# Nanobody design against Immunity protein 10

The target was Immunity protein 10 of a polymorphic toxin system from Pseudomonadota.

Target sequence, possibly one domain of the protein: MMTYDLYGVECLNLVSAKAQIEALAGILFEERDSTYHGGVYYLYGDNSSEHFVLKNNIDPYDGEPVEQEFSDYPVLLYVNATGRSLELMEILKRKAGFSLLRHEVF

Starting nanobody, numbered sequentially along the chain: QVQLQESGGGLVQAGGSLRLSCKASGITFSSINTTWYRQAPGKERELVALILDSGSANTVDSVKGRFTISRDNVQNTVYLEMNNLKPEDTAVYYCNADPLRRGPDYWGQGTQVTVSS

Structure prediction before any mutation:
């Protein structure tokens, strides 16, 4: 069973959120820069396994939120293809500013 | 004022069943995330089950197949159905409401579940 979770982060900027997630989840992000992702973003893993994408909630084309339904969250964390969804939720929820917005099991 | 009240706990023999209820006032479960937690004596509080405002639900591996979380939007109540109970399920069970951006989590007072061998 693979889970795809979306978190909204409201109390931290992108760099601060990166540092918190690295400490809490025991991962190391790689910094990337892409117009598609709204500039600087952070990636852990790859599409073949568990992978995290941490980015600003900004569509670079028009400046509107990438996740329109969750426009109040300036920073988004995608936790993709994870087998540890509920463990991560407990860890991330205990830190202020992390809200589980979407939870999909495949 | 948000209030959560758990009920349905009690003493039950191993292999038995209970249904816990969490009834809310001042908040609507269909607009928030809800979780059941439990805390056994001498242990940290642990997650048991989750249901999002969307209705998406999940349970931790240790209770998967035995526990089911559900929601009744008309009664504004979240349930935890517990089947095939084991002594290790003995704990105080707490309902938690996460209003997302609208403030801190709300907690119920807890309901005791005791499973005898």
């Amino acid at each position: 069973m693979m889970t795809y979770d979306l978190y909204g982060v409201e109390c931290l900027n992108l760099v601060s959120a990166k540092a918190q997630i690295e400490a809490l989840a025991g991962i190391l992000f790689e910094e990337r820069d892409s117009t598609y992702h709204g500039g600087v973003y952070y990636l852990y893993g790859d599409n073949s396994s568990e992978h995290f994408v941490l980015k600003n909630n900004i569509d670079p084309y028009d400046g509107e939120p990438v996740e329109q339904e969750f426009s109040d969250y300036p920073v988004l964390l995608y936790v993709n293809a994870t087998g540890r969804s509920l463990e991560l939720m407990e860890i991330l929820k205990r830190k202020a500013g992390f809200s589980l917005l979407r939870h999909e099991v495949f | 004022q948000v209030q959560l009240q758990e009920s349905g706990g009690g003493l039950v023999q191993a292999g038995g069943s209970l249904r816990l209820s969490c009834k809310a006032s001042g908040i609507t479960f269909s607009s928030i995330n809800t979780t059941w937690y439990r805390q056994a004596p001498g242990k940290e509080r642990e997650l048991v089950a989750l249901i999002l405002d969307s209705g998406s639900a999940n349970t931790v591996d240790s209770v998967k197949g035995r526990f089911t979380i559900s929601r009744d939007n008309v009664q504004n109540t979240v349930y935890l159905e517990m089947n095939n109970l084991k002594p290790e399920d003995t704990a105080v069970y707490y309902c938690n409401a996460d209003p997302l951006r609208r403030g801190p989590d709300y907690w119920g007072q807890g309901t005791q579940v005791t499973v005898s061998s």

All structures and binding effects here were computed rather than measured, and may be mistaken.

## Round 1: S56->D + N58->Y

Predicted affinity fell sharply with S56->D + N58->Y in CDR2. Binder S56 had hydrogen-bonded to the backbone of target strand residue H103, while binder N58 lay against H103 and also hydrogen-bonded to it. The variant had no reliable pose, and neither change could be blamed alone.

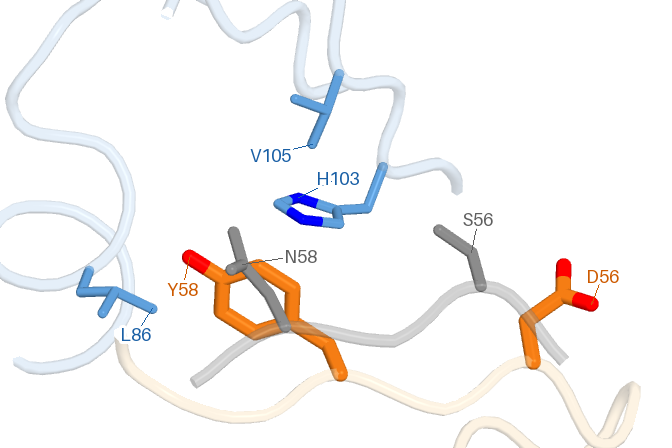
S56->D + N58->Y near target L86, H103 and V105, with old side chains gray, new ones orange and target residues blue. The close-ups each come from a single predicted structure, whose polar contacts are dashed; only those that persist from model to model count as bonds in the text.

## Round 2: R101->H

The CDR3 change R101->H was predicted to be neutral and was not kept. Arginine had touched target loop residues E10, D72 and Y73, with a salt bridge to E10 and a hydrogen bond to the D72 backbone. Histidine only rested against D72, suggesting that the other contacts were dispensable.

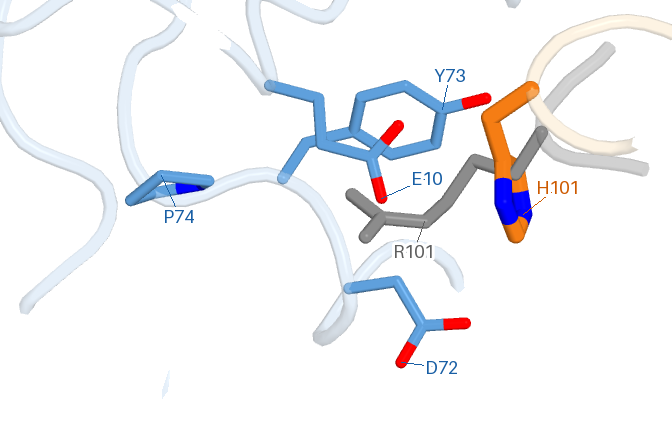
R101->H beside target E10, D72, Y73 and P74.

## Round 3: L50->M

With L50->M in CDR2, the design greatly underperformed the start in silico. Leucine had nestled against target helix residues L86 and M89, whereas the variant could not be placed confidently. Methionine is also hydrophobic, so leucine's branched shape may have mattered.

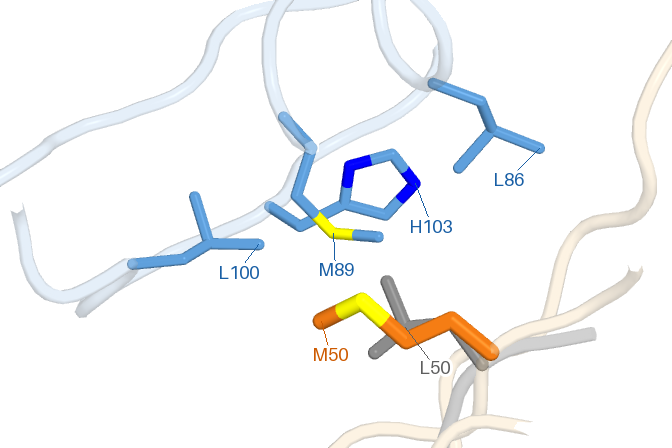
L50->M among target L86, M89, L100 and H103.

## Round 4: L100->S

The predicted effect of L100->S in the binder's CDR3 was strongly negative. Leucine had only grazed target Y73, S99 and L100, yet serine left no dependable pose. Such light contacts did not explain the size of the loss.

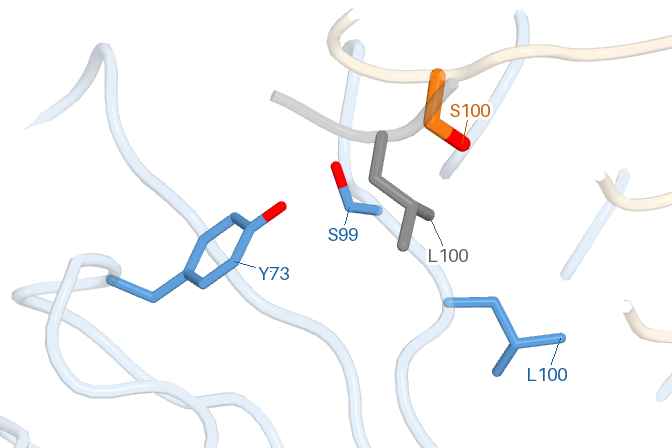
Binder L100->S near target Y73, S99 and L100.

## Round 5: N58->K

Predicted binding was greatly reduced by N58->K in CDR2. Asparagine had hydrogen-bonded to target H103, and the variant gave no trustworthy complex. A long, positive side chain may have fitted poorly beside that histidine.

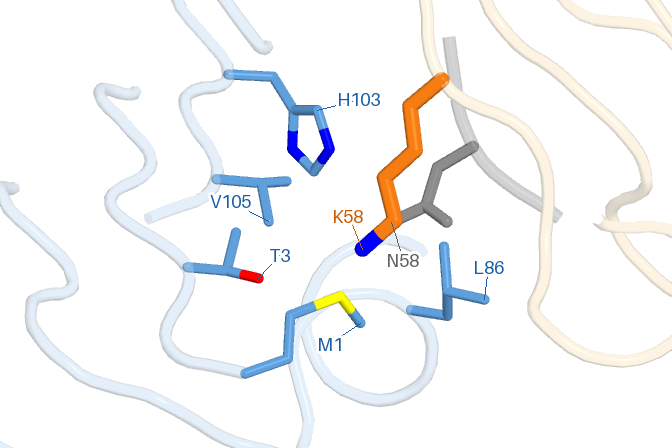
N58->K with target M1, T3, L86, H103 and V105.

## Round 6: L100->R

The binder carrying L100->R outperformed the start in silico and became the running best. Where leucine had brushed the surface, arginine lay against target strand residues S99 and L101. Its longer reach probably helped CDR3 settle there.

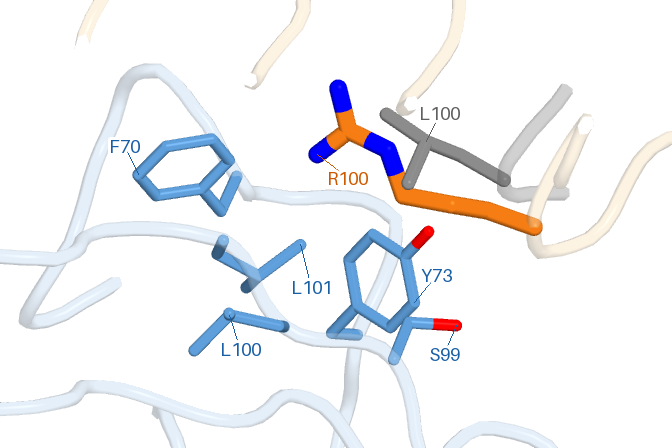
Binder L100->R near target F70, Y73, S99, L100 and L101.

## Round 7: T35->S

T35->S in CDR1 left predicted binding essentially unchanged and was dropped. Threonine's faint contact with target K93 disappeared and had apparently contributed little. Elsewhere, binder R101 gained a hydrogen bond to the target D72 backbone, while binder L50 lost contact with target M89.

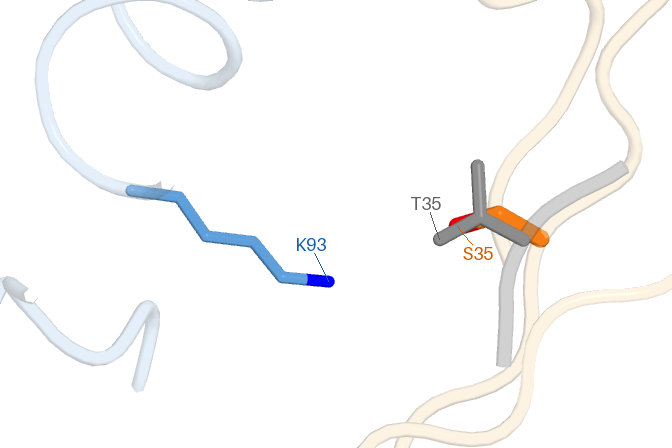
T35->S beside target K93.

## Round 8: D98->S

D98->S in CDR3 was predicted to be deleterious. Aspartate had rested against target helix residue K93, and serine hydrogen-bonded to it instead. Binder R100 traded target S99 for F70 and Y73, while binder R101 lost its packing against target E10 and Y73. Either this rearrangement or the missing negative charge beside the lysine could have been responsible.

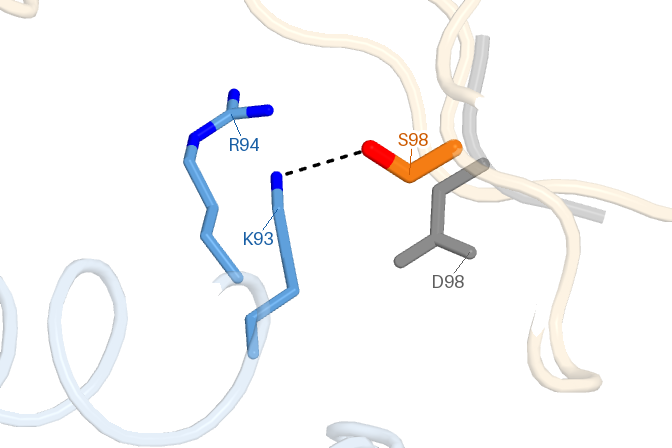
D98->S near target K93 and R94.

## Round 9: S56->K + D98->R

Together, S56->K + D98->R made predicted affinity fall steeply. Binder S56 had bonded to the target H103 backbone and binder D98 had touched target K93, but the variant's placement was uncertain. Repulsion between the new arginine and that lysine was plausible, although D98->R was never tried alone.

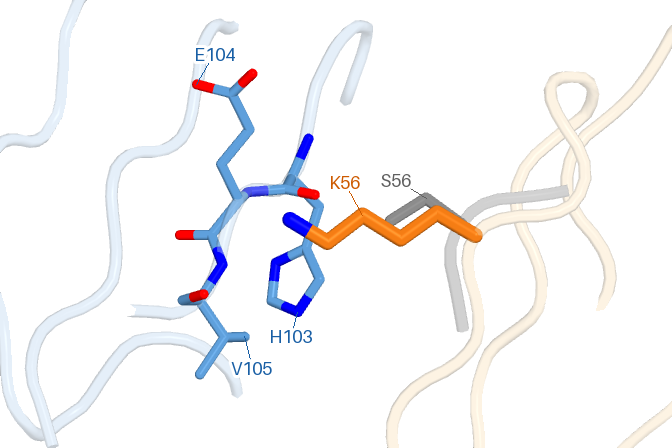
S56->K near target H103, E104 and V105, with the variant laid onto the earlier design's pose.

## Round 10: D98->Y + R100->W

The CDR3 pair D98->Y + R100->W underperformed the running best by a wide margin in silico. The old residues had contacted target K93, S99 and L101, and no convincing pose emerged with the new ones. Aromatic bulk or lost charge at either position might have caused this.

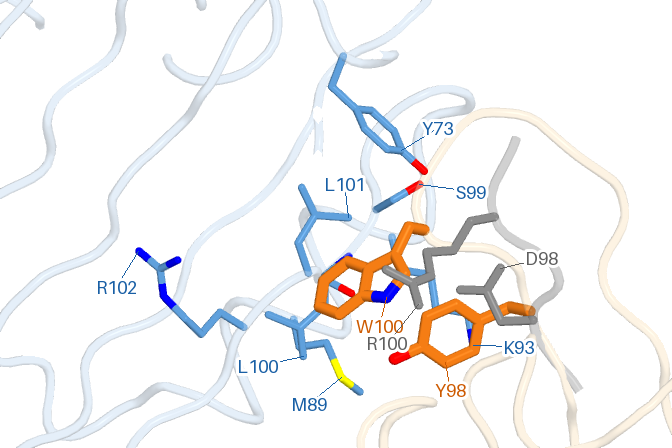
D98->Y + R100->W laid onto the earlier design's pose, near target residues including Y73, K93, S99 and L101.

## Round 11: N33->S

In CDR1, N33->S had a strongly negative predicted effect. Asparagine had hydrogen-bonded to the backbone of target L100, which serine scarcely reached, perhaps because it was too short. Binder R101 also exchanged its salt bridge with target D72 for a hydrogen bond to that residue's backbone.

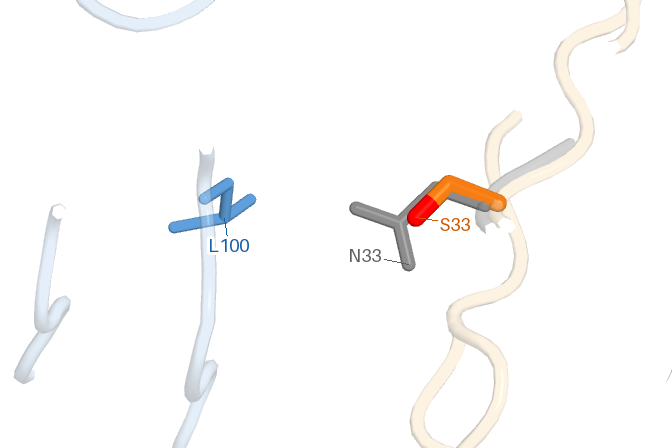
N33->S beside target L100.

## Round 12: N33->Q

Predicted binding was about the same with N33->Q, which was not retained. Glutamine also lost the backbone hydrogen bond, but lightly touched target M89, K93 and L100. The missing bond alone therefore seemed insufficient to explain serine's result, and side-chain size may have mattered.

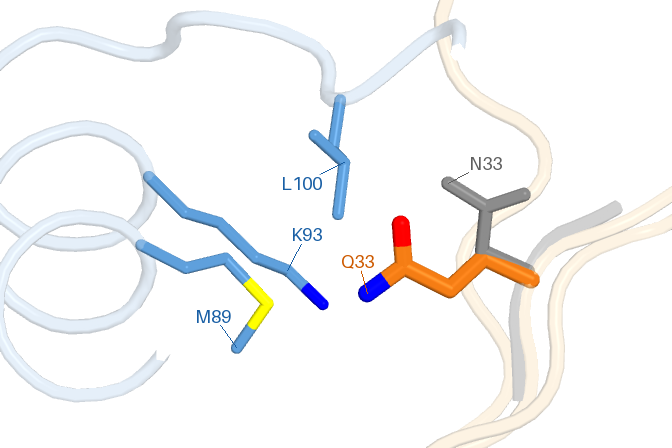
N33->Q among target M89, K93 and L100.

## Round 13: R100->Q

R100->Q was predicted to be highly deleterious. Arginine had lain along target S99 and L101, whereas the shorter, uncharged glutamine yielded no reliable complex. Length, positive charge or both appeared useful at this CDR3 position.

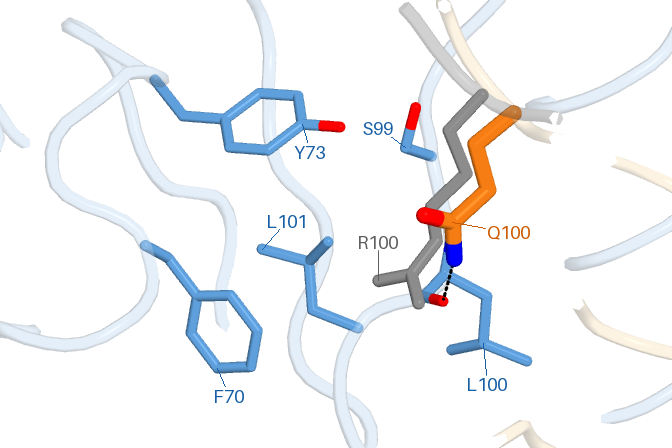
R100->Q near target F70, Y73, S99, L100 and L101.

## Round 14: S56->K + R100->K

The combination S56->K + R100->K roughly matched the running best in silico and was set aside. Binder K56 only skimmed target H103, losing serine's hydrogen bond, and binder K100 kept contact with target S99 but not L101. This tolerance was consistent with a preference for a long cation at position 100, and pointed to D98->R as the likelier problem in round 9.

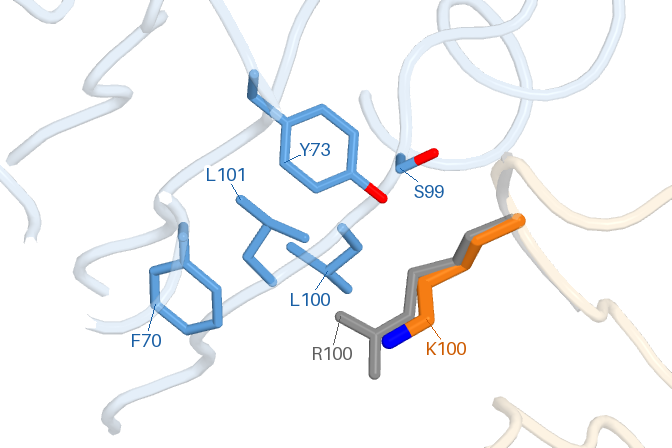
R100->K near target F70, Y73, S99, L100 and L101.

## Round 15: N58->D

Predicted affinity rose sharply with N58->D, which joined L100->R in the running best. Like asparagine, aspartate lay against target H103 and hydrogen-bonded to it, while binder K64 newly touched target M1. A carboxylate of similar size may have made a stronger partner for the histidine, though the largely unchanged contacts did not establish this.

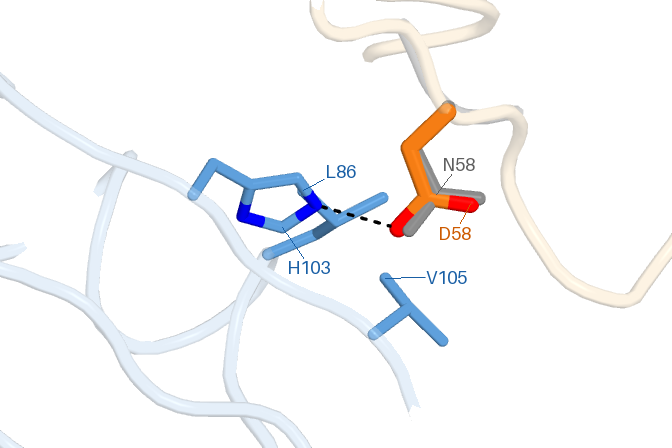
N58->D beside target L86, H103 and V105.

## Round 16: T59->D + R101->N

T59->D + R101->N improved predicted binding, and both changes were carried forward. In CDR2, position 59 only grazed target L86 before and after. In CDR3, N101 gave up arginine's contacts with target E10 and D72, including the D72 salt bridge, but stayed against target Y73 and added side-chain and backbone hydrogen bonds to it. Binder L50 shifted from target M89 to L86, and binder K64 left target M1. The new hydrogen bonds may have helped, but neither change was tested alone.

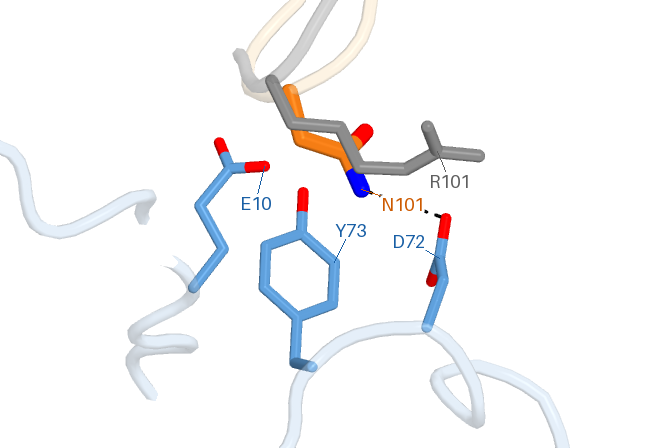
R101->N near target E10, D72 and Y73.

## Round 17: A57->S

The predicted effect of A57->S in CDR2 was negligible, so alanine stayed. It had made no lasting target contact, and serine merely brushed target H103, suggesting a peripheral position.

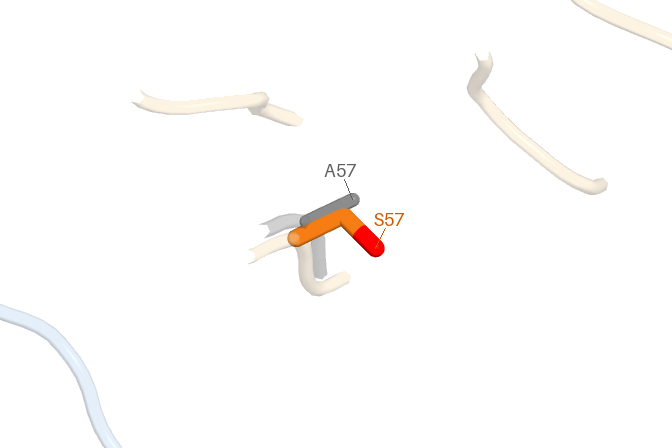
A57->S, with no target residue close enough to be drawn.

## The overall best design

The best design carried N58->D + T59->D + L100->R + R101->N. It far outperformed the start in silico and had a confidently predicted interface.

Final sequence: QVQLQESGGGLVQAGGSLRLSCKASGITFSSINTTWYRQAPGKERELVALILDSGSADDVDSVKGRFTISRDNVQNTVYLEMNNLKPEDTAVYYCNADPRNRGPDYWGQGTQVTVSS

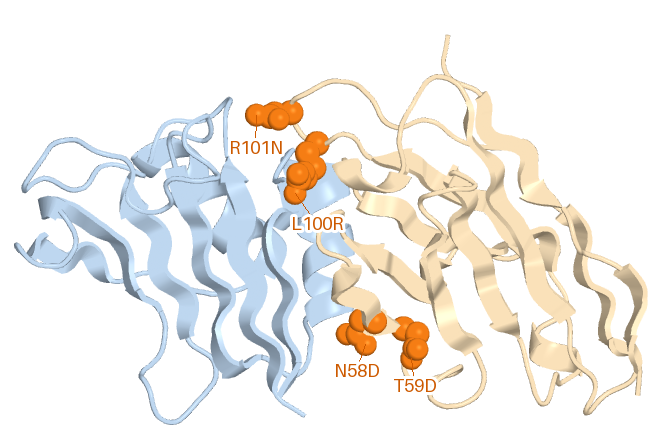
The whole final complex, with the target pale blue, the binder pale orange and side chains that differ from the start as orange spheres.

## What this target wanted from a binder

Along the target's strands, the predictions favored aspartate at binder position 58 against target H103, and a long, positive side chain at binder position 100, where arginine reached target S99 and L101. They also favored an amide, asparagine or glutamine, at binder position 33 near target L100. Binder L52 covered target L100, R102 and H103, while the hydrogen bond from binder S56 appeared replaceable.

On the target's helix, binder L47 and L50 supplied hydrophobic contact around target L86, and binder Y37 hydrogen-bonded to target E90. Binder N96, D98 and D105 surrounded target K93 with polar and acidic groups. Of these positions, only 50 and 98 were varied, and the original leucine and aspartate were preferred. At the target's loops, hydrogen bonding from binder N101 to target Y73 was favored in combination with binder D59, and a salt bridge from position 101 seemed unnecessary.

The predictions argued against serine at binder positions 33, 98 or 100, methionine at 50, lysine at 58 and glutamine at 100. Aspartate at 56, arginine at 98 and aromatics at 58, 98 or 100 also looked risky, although they were tried only in pairs.